# An Antibody Fv Against the HicA-Family Toxin of Methylobacterium

## The site and its problem

The target is a HicA-family toxin, the toxin half of a type II toxin-antitoxin system, from Methylobacterium. The site is chemically mixed. Leu16, Val18, Ala19, Leu82 and Leu86 offer nonpolar surface, as do Val23, Val25 and Pro39, but Glu20, Glu62, Arg79 and Arg90 bring charge in among them, and stretches of exposed backbone want hydrogen-bonding partners. A binder has to cover the greasy patches without stranding a charge or blocking the backbone.

The binder is an antibody Fv, with residues numbered sequentially along VH and VL. Structures and outcomes alike were computed, not measured: each edit was judged by how confidently a structure prediction model placed the two partners together.

Target: MAAVTPAAAIDRARALLVAEGFVEVGQGTRGESFYFSLPGAEGQLRVANHPRTPRQRLKHPEVVASLVVAEPLSEAALRGRLSATLRDFRARRGQPTMAIKPPRQL

Starting Fv: VH: EVQLVQSGPEVKKPGASIKVSCRASGYSVSIQQVTWVRQAPGQGLEWMGWIGGFFGLTNSAQKFQGRVTMTTDTSTSTAYMEVRSLRSDDTAVYYCARLDYGSPDSDYSDYWGQGTLVTVSS VL: DIVMTQSPLSLPVTLGQPASISCRSSRGVVDSNGYTFLNWFQQRPGQSPRRLIHNASYRNSGVPDRFSGSGSRTDFTLKISRVEAEDVGVYYCMQYFNSPYTFGQGTKVEIK

Computed backbone of the complex, before any changes:
Amino acid sequence: MAAVTPAAAIDRARALLVAEGFVEVGQGTRGESFYFSLPGAEGQLRVANHPRTPRQRLKHPEVVASLVVAEPLSEAALRGRLSATLRDFRARRGQPTMAIKPPRQL
Amino acid sequence: EVQLVQSGPEVKKPGASIKVSCRASGYSVSIQQVTWVRQAPGQGLEWMGWIGGFFGLTNSAQKFQGRVTMTTDTSTSTAYMEVRSLRSDDTAVYYCARLDYGSPDSDYSDYWGQGTLVTVSS
Amino acid sequence: DIVMTQSPLSLPVTLGQPASISCRSSRGVVDSNGYTFLNWFQQRPGQSPRRLIHNASYRNSGVPDRFSGSGSRTDFTLKISRVEAEDVGVYYCMQYFNSPYTFGQGTKVEIK
Repeated sequence: MAAVTPAAAIDRARALLVAEGFVEVGQGTRGESFYFSLPGAEGQLRVANHPRTPRQRLKHPEVVASLVVAEPLSEAALRGRLSATLRDFRARRGQPTMAIKPPRQL
Repeated sequence: EVQLVQSGPEVKKPGASIKVSCRASGYSVSIQQVTWVRQAPGQGLEWMGWIGGFFGLTNSAQKFQGRVTMTTDTSTSTAYMEVRSLRSDDTAVYYCARLDYGSPDSDYSDYWGQGTLVTVSS
Repeated sequence: DIVMTQSPLSLPVTLGQPASISCRSSRGVVDSNGYTFLNWFQQRPGQSPRRLIHNASYRNSGVPDRFSGSGSRTDFTLKISRVEAEDVGVYYCMQYFNSPYTFGQGTKVEIK
């Protein structure tokens, strides 16, 4: 199975999330990040071609899981990473103050 | 065009179970969330729950107390909703629906089954 | 549970005239992005429901432009700019902000 561009993979992830019952509730101003709510659950799931900056994480603590597709991916790889992102979302890692202490730096 | 065709009407006794099917057909049928809504005679609409199209996550109203099971069979494009331990106040028309909220593949259409009358009486 | 209250419950209208239906939620149904988890449905006599509006004001595919939705936070309105005979039926608002999703009681629109 051939890899597709990050943009095509992101469009595929958006379709799969909506098919699962997520609502796309917003997108970034450049059209490169997309935000999803699952009604009845706390937090949002983000899909984008780039990671958030620390400032963006602090500004938007409602985002509890993020799928970043910065390289071409196959359909199988995308589904695997989306599954892992969904598991993070279901684990309810939406405690914003806990997410910033201490910094997750290497 | 996508059509949702539900199983036919049924009469059940209290304590029995019912499994309503909802088959999607038409051009370019795809996996989508399926929502279940019921309507008792002369009454308004009541949301029962939904089942996700990709991972099969479910979300259902707590009032059904674990007696509702929703499943899908992707090979036949069919969703199922089972209600166990039926009571007379479960008498209703049961609808399946695909409610779309927008994605790159979405045309923002929604589709509804024709409804399935389930009558629960002794 | 979020309670959805519609008014009026019965709405006799004259063909060609505007109609307006109110829906109030017991809590806010808007998220941090400004997305409003509010649908409007139409159910014609003897038919399955049909969604007219999502996100409070966004018309669904195939819905005539005489239908419009508006409102904010807890107070919502469905308007029909010029009522046609085919608009007879019961109209429901529904929130999908929290589980369980809940409908209003319905507003029966009929031609007088």

## The VH loops over Ala19, Gly21 and Leu38

The first design made four VH edits: glutamine 33 to phenylalanine in CDR-H1, glycine 53 to tyrosine in CDR-H2, and tyrosine 101 to glutamate and glycine 102 to tryptophan in CDR-H3. Gln33 and Gly53 had each paired backbone to backbone with target Ala19, Gln33 also resting against Gly21. Tyr101 had covered Val23, while Gly102 had only grazed Val18 and Glu24. The modelled interface deteriorated sharply, with no dependable placement of the new side chains. Glutamate's charge probably suits nonpolar Val23 poorly, but the edits cannot be separated.

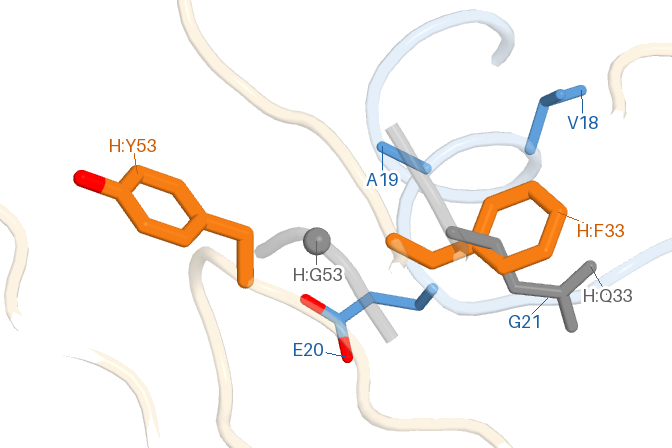
VH glutamine 33 to phenylalanine and glycine 53 to tyrosine, with the old side chains in gray, the new in orange, and target Val18, Ala19, Glu20 and Gly21 in blue. Dashes in these pictures mark polar contacts in a single prediction; the text goes by what most predictions agree on, which may be fewer bonds.

The next design returned to the starting sequence and made one edit, VH tryptophan 50 to tyrosine. This CDR-H2 side chain had lain against target Leu38. The design ranked worse, and the starting Fv remained the best design so far. Tyr50 contacted Gly21 instead of Leu38, so the likely cost was the tryptophan's broader nonpolar cover.

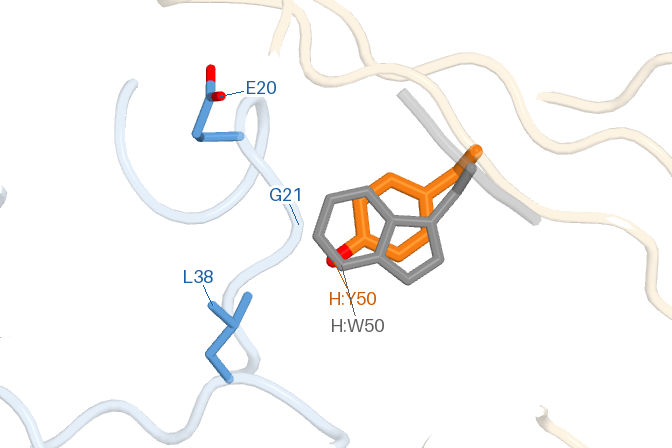
VH tryptophan 50 to tyrosine, near target Glu20, Gly21 and Leu38.

Four VH edits followed together: glycine 53 to glutamate, glycine 56 to proline, proline 104 to leucine and aspartate 105 to glutamate. Gly53 had its backbone pairing with target Ala19, and Gly56 a backbone hydrogen bond to Glu20. Pro104 had sat against Asp11 and Arg14, while Asp105 had no lasting contact. This combination was predicted to be severely damaging, and the model gave no trustworthy arrangement to inspect. Putting a glutamate near target Glu20 may have added repulsion, though any of the four could have contributed.

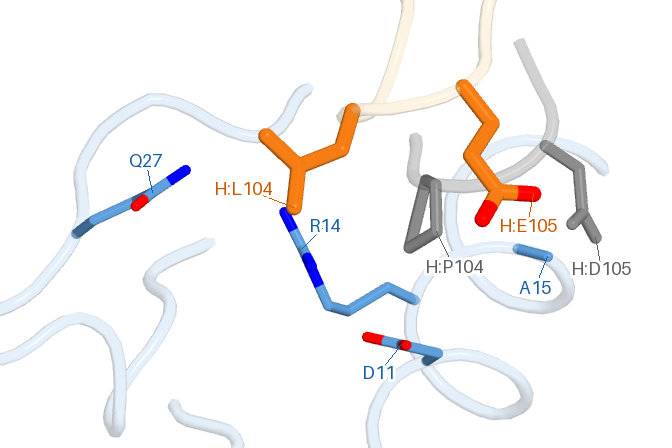
VH proline 104 to leucine and aspartate 105 to glutamate, near target Asp11, Arg14, Ala15 and Gln27.

## From Glu20 to Val25, where both chains meet the target

Another design from the same parent combined VH isoleucine 31 to threonine, glutamine 33 to tryptophan and phenylalanine 55 to glutamine with VL asparagine 33 to serine. Ile31 had brushed target Ala19, and Gln33 had paired with it. Phe55 had spread over Glu20, Leu82, Ser83 and Leu86 while its backbone bonded to Glu20. VL Asn33 had rested on Val25 and hydrogen-bonded to Gln44. Computed binding went down by a wide margin, again without a reliable pose. Exchanging an aromatic ring for a polar amide beside Leu82 and Leu86 is a plausible contributor, not an isolated cause.

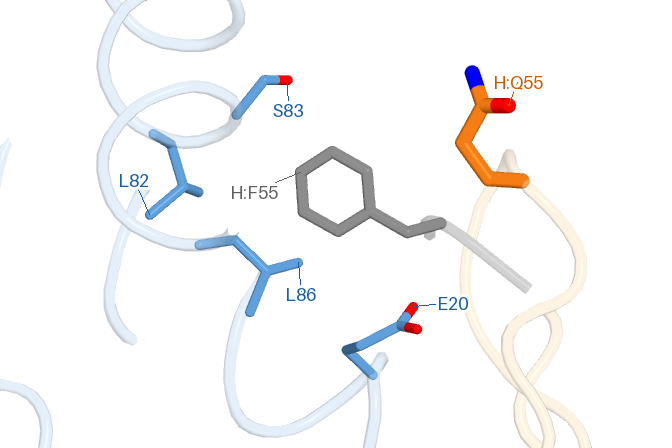
VH phenylalanine 55 to glutamine, laid onto the earlier design's pose, near target Glu20, Leu82, Ser83 and Leu86.

Three edits came next: VH glycine 52 to alanine, VH tyrosine 101 to phenylalanine and VL tyrosine 96 to aspartate. Gly52 had lightly touched target Ala19 and Glu20, and the two tyrosines had both covered Val23. The result was far worse, and the partners could not be placed with confidence. Aspartate's charge is a likely poor match for Val23, but the smaller edits were never tested apart from it.

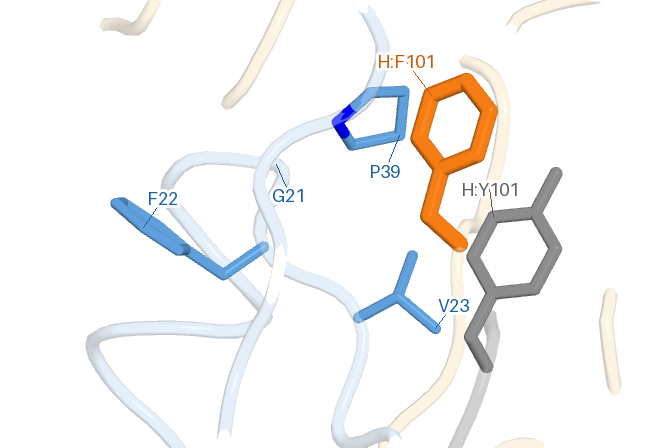
VH tyrosine 101 to phenylalanine, near target Gly21, Phe22, Val23 and Pro39.

## Pro39 and the helix around Leu82

In VL CDR-L3, tyrosine 101 to leucine was tried alone. The tyrosine had rested on target Pro39. This edit was predicted to boost binding, and it was carried forward as the new best design so far. Leu101 kept the Pro39 contact, VL Tyr96 now reached Pro39 too, and the VH Trp50 side chain gained a hydrogen bond to that residue's backbone. VH Pro104 lost its contacts with Asp11 and Arg14. A compact, wholly nonpolar side chain probably suits Pro39 well.

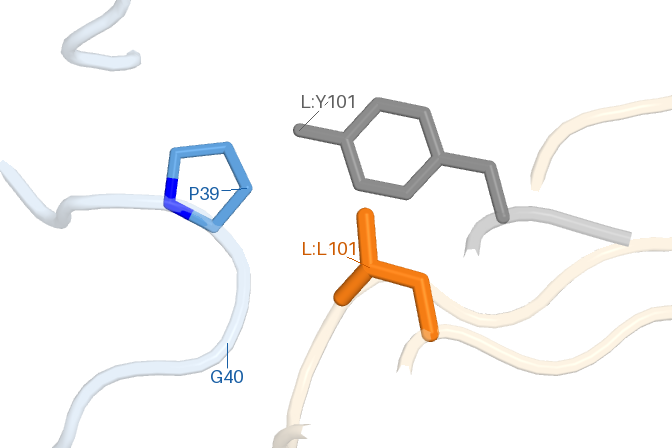
VL tyrosine 101 to leucine, near target Pro39 and Gly40.

On that background, VH glutamine 32 to valine, phenylalanine 54 to lysine and glycine 102 to tyrosine were combined. Gln32 had sat against target Ala19, and Gly102 had skimmed Val18. Phe54 had covered Leu16 and Arg79, with its backbone bonded to Glu20. The design ranked far worse, with no pose firm enough to read. Lysine brings a positive charge towards Arg79 and gives up the aromatic ring, which may explain part of the loss.

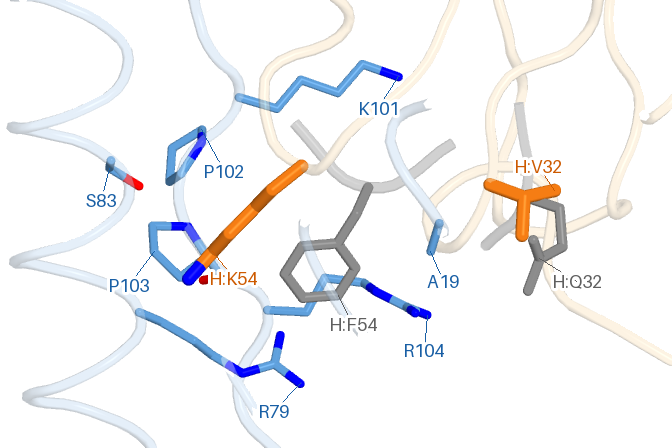
VH phenylalanine 54 to lysine and glutamine 32 to valine, laid onto the earlier design's pose, near target Ala19, Arg79, Ser83 and Lys101 to Arg104.

The following design edited VH phenylalanine 54 to tyrosine and phenylalanine 55 to leucine, along with VL aspartate 31 to asparagine and asparagine 98 to glycine. Phe54 and Phe55 had held the Leu16, Arg79 and Leu82 to Leu86 region, each with a backbone bond to target Glu20. The VL pair had made only light contacts, Asp31 near Val25, Ser37 and Gln44, and Asn98 near Gly40 and Glu42. The modelled interface improved, and all four edits were kept. Tyr54 still covered Leu16 and now also Leu82 and Leu86, while its side chain hydrogen-bonded to Ser83 and to the backbone of Arg79. Leu55 kept its backbone bond but touched only Leu86. Tyrosine's mix of ring and hydroxyl fits this mixed surface, though the gain belongs to the set.

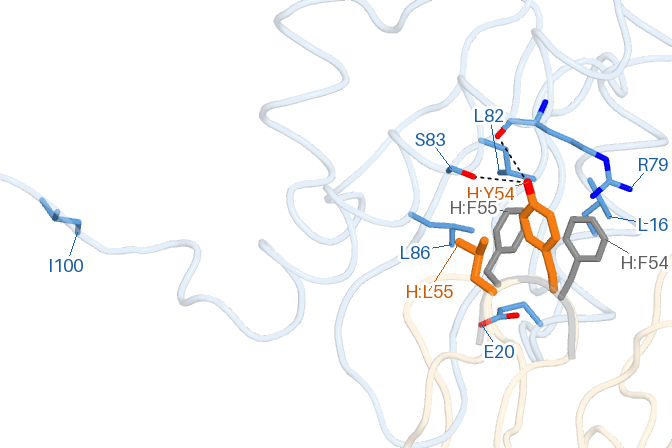
VH phenylalanine 54 to tyrosine and phenylalanine 55 to leucine, near target Leu16, Glu20, Arg79, Leu82, Ser83, Leu86 and Ile100.

From this new best came VH tyrosine 54 back to phenylalanine, VH serine 103 to tyrosine, VL serine 99 to leucine and VL leucine 101 to isoleucine. Tyr54 had the contacts just described, Ser103 sat on target Val18, VL Ser99 paired with the Gly40 backbone, and VL Leu101 lay on Pro39. Computed binding was essentially unchanged, so the parent was retained. Phe54 lost the side-chain hydrogen bonds but kept its nonpolar cover. Leu99 traded its backbone pairing for contact with Pro39, and Ile101 had no lasting contact. Gains and losses may have offset one another; the contacts do not settle it.

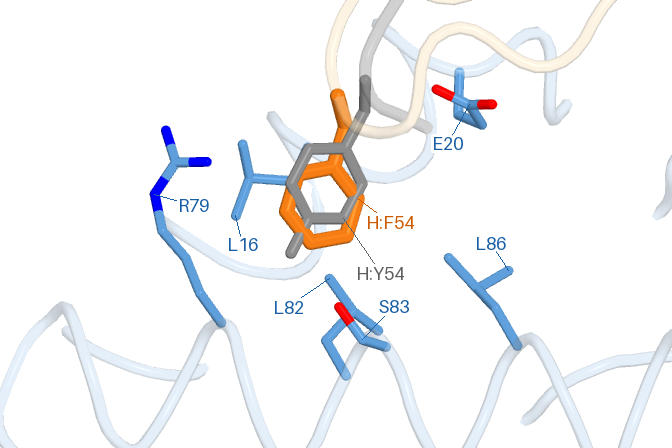
VH tyrosine 54 to phenylalanine, near target Leu16, Glu20, Arg79, Leu82, Ser83 and Leu86.

## The CDR-H3 tip and the Val23 to Val25 strand

A single edit, VH aspartate 100 to glycine, tested a CDR-H3 residue that had only skimmed target Val18. It was predicted to be tolerated, with no meaningful change in rank, and was not carried forward. Gly100 made no steady contact, while neighboring Tyr101 gained one with Pro39. The aspartate probably had little interaction to lose.

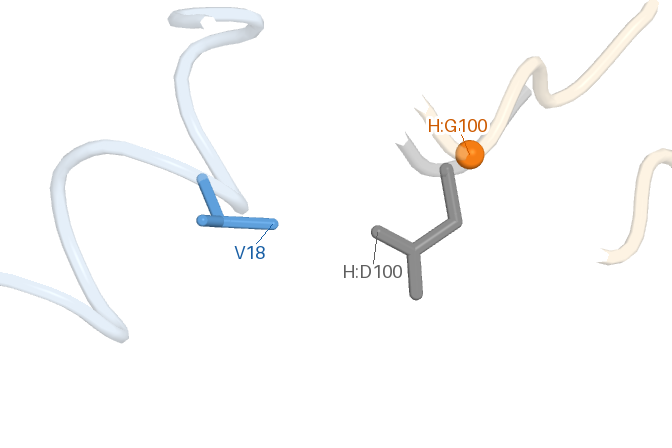
VH aspartate 100 to glycine, near target Val18.

Next, VH isoleucine 31 to tyrosine, glycine 53 to aspartate and glycine 102 to arginine were joined by VL tyrosine 35 to phenylalanine. Ile31 and Gly102 had made light contacts, with target Ala19 and with Val18 and Glu24. Gly53 had backbone bonds to both Ala19 and Glu20, and VL Tyr35 covered Val23 and Val25. The set was predicted to diminish binding. Tyr31 and Arg102 settled more fully on Ala19 and Val18, and Phe35 kept both valines, but Asp53 lost the bond to Glu20. Its negative charge near that glutamate is a reasonable suspect.

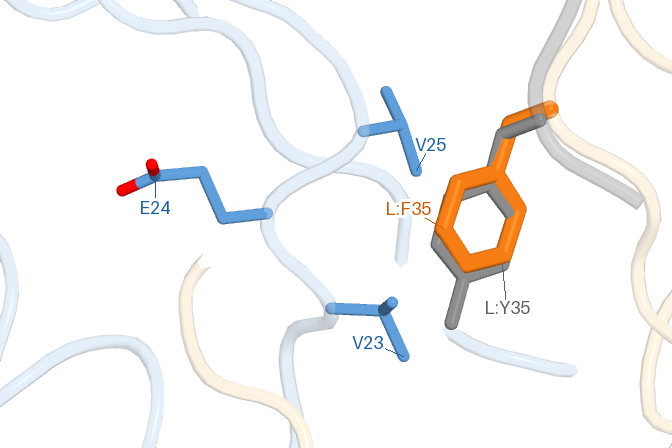
VL tyrosine 35 to phenylalanine, near target Val23, Glu24 and Val25.

## Pro39, Gly40 and Arg90

Four edits were then made to the same parent: VH leucine 57 to proline, VH tyrosine 101 to glycine, VL tyrosine 96 to tryptophan and VL leucine 101 to tyrosine. Leu57 had touched target Glu20 and Arg90 and bonded to Glu20 through its backbone. VH Tyr101 covered Val23, VL Tyr96 covered Pro39 and paired with the Gly40 backbone, and VL Leu101 lay on Pro39. The design ranked much worse and yielded no credible pose. Glycine leaves no side chain to cover Val23, one likely weakness among several possible ones.

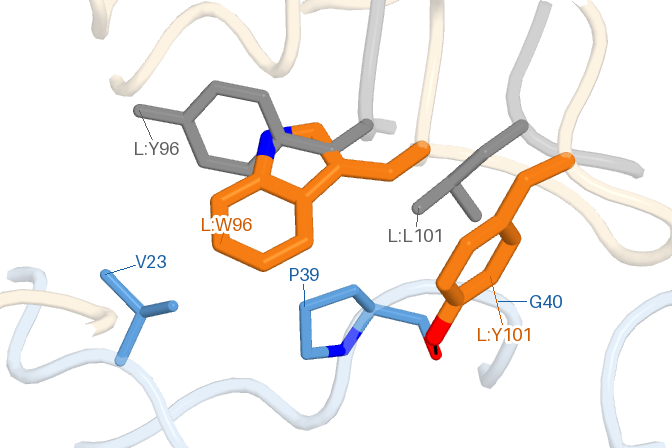
VL tyrosine 96 to tryptophan and leucine 101 to tyrosine, near target Val23, Pro39 and Gly40.

VH glycine 53 to alanine, VH serine 103 to tyrosine and VL tyrosine 96 to isoleucine were tried together. Gly53 had bonded to target Ala19 and Glu20, Ser103 had rested on Val18, and Tyr96 had the Pro39 and Gly40 contacts. The modelled interface deteriorated. Ala53 lost both backbone bonds, and Tyr103 moved onto Arg14 and Glu24. Ile96 kept its Gly40 pairing but left Pro39, perhaps because it lacks the broad aromatic face.

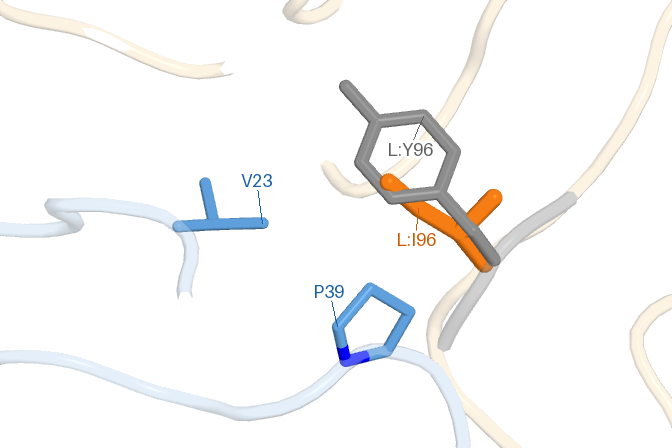
VL tyrosine 96 to isoleucine, near target Val23 and Pro39.

The next set was VH leucine 57 to arginine, VL asparagine 31 to valine and VL phenylalanine 97 to threonine. Leu57 had its target Glu20 and Arg90 contacts, whereas VL Asn31 and Phe97 had made only light ones. The combination was predicted to be strongly damaging. Arg57 lay against Arg90, a like-charge encounter that probably hurt. Thr97 gained a backbone pairing with Gly40, but VH Gly53 and Gly56 lost their bonds to Glu20.

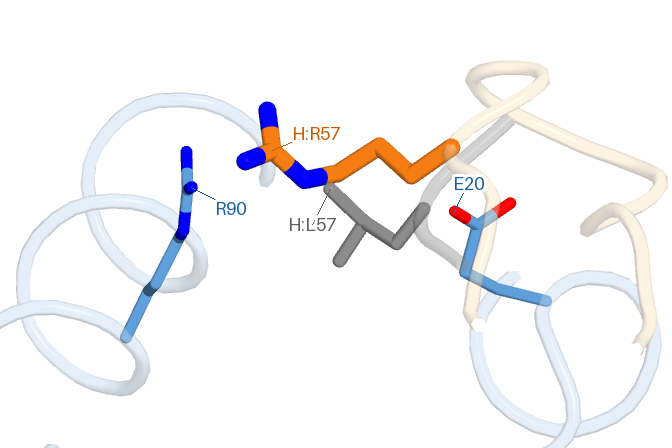
VH leucine 57 to arginine, near target Glu20 and Arg90.

## Back to the Leu16 patch and CDR-H1

Here VH tyrosine 54 to valine, leucine 55 to glutamine and proline 104 to aspartate were combined with VL tyrosine 35 to tryptophan. Tyr54 was the broad contact from target Leu16 to Leu86, Leu55 touched Leu86, Pro104 sat on Arg14, and VL Tyr35 covered Val23 and Val25. Computed binding fell steeply. Val54 reached only Leu16 and Ala19 beyond its backbone bond, probably because it is too small to replace the tyrosine. Asp104 formed a salt bridge with Arg14 but also came close to Glu24, while Trp35 held the same valines.

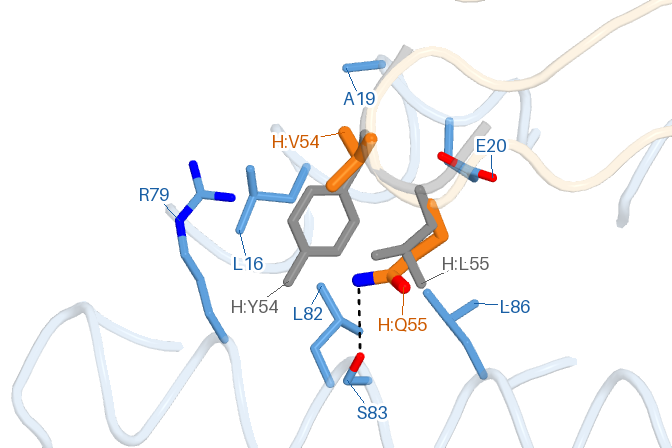
VH tyrosine 54 to valine and leucine 55 to glutamine, near target Leu16, Ala19, Glu20, Arg79, Leu82, Ser83 and Leu86.

Still from the same parent, VH serine 30 to threonine, glutamine 32 to histidine and tyrosine 108 to alanine were introduced. Ser30 and Tyr108 had no steady target contact, and Gln32 only grazed Ala19. The set was predicted to be advantageous and became the new best design so far. Thr30 and His32 made just light contacts around Val18 and Ala19, Ala108 made none, and Tyr54 lost its bond to Ser83. The contacts do not explain the gain.

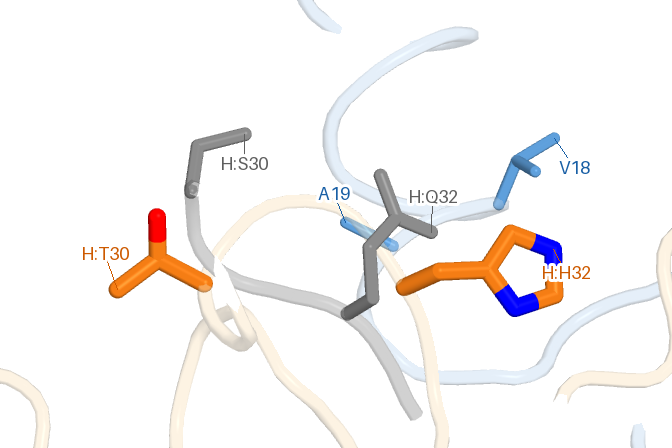
VH glutamine 32 to histidine and serine 30 to threonine, near target Val18 and Ala19.

## The overall best and what this target wants

That last design is the overall best, ranking far better than the starting Fv with a confidently predicted interface. Whether it binds in reality is unknown.

Overall best Fv: VH: EVQLVQSGPEVKKPGASIKVSCRASGYSVTIHQVTWVRQAPGQGLEWMGWIGGYLGLTNSAQKFQGRVTMTTDTSTSTAYMEVRSLRSDDTAVYYCARLDYGSPDSDASDYWGQGTLVTVSS VL: DIVMTQSPLSLPVTLGQPASISCRSSRGVVNSNGYTFLNWFQQRPGQSPRRLIHNASYRNSGVPDRFSGSGSRTDFTLKISRVEAEDVGVYYCMQYFGSPLTFGQGTKVEIK

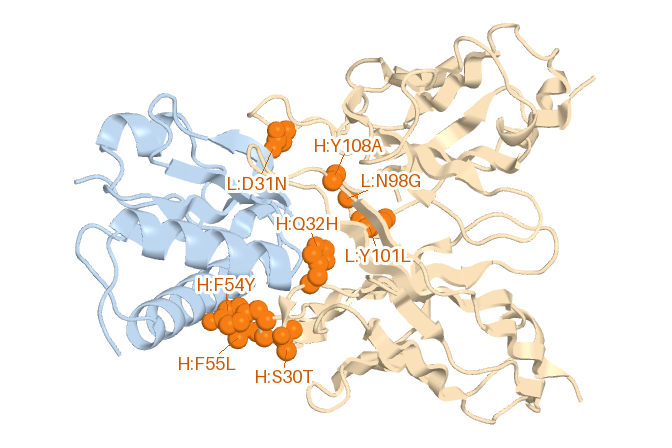
The whole final complex, with the target in pale blue, the binder in pale orange, and side chains that differ from the start as orange spheres.

The predictions favor a VH that keeps backbone contact with target Ala19 and Glu20. Gly53 is central: tyrosine, glutamate, aspartate and alanine there all came in weaker designs, though never alone. Gly56 and Gln33 also look worth keeping. Position 54 favors an aromatic side chain, tyrosine or phenylalanine, over the Leu16 and Leu82 region; lysine and valine appeared only in large losses. Leucine served at 55, while glutamine there twice accompanied a steep fall. Trp50 has the cleaner case, since tyrosine alone weakened the prediction.

Around Val23 and Pro39, the predictions favor tyrosine at VH 101 and VL 96, and a compact nonpolar residue at VL 101, where leucine improved on tyrosine by itself. VL Asn33, Tyr35 and Phe37 cover the Val25 side, but keeping those contacts did not rescue designs changed elsewhere.

The main things to avoid are acidic groups near Glu20 or Val23, positive charge beside Arg79 or Arg90, and bulk at Gly53. Most of these warnings come from combined edits, so they are best treated as strong suspicions to test one at a time.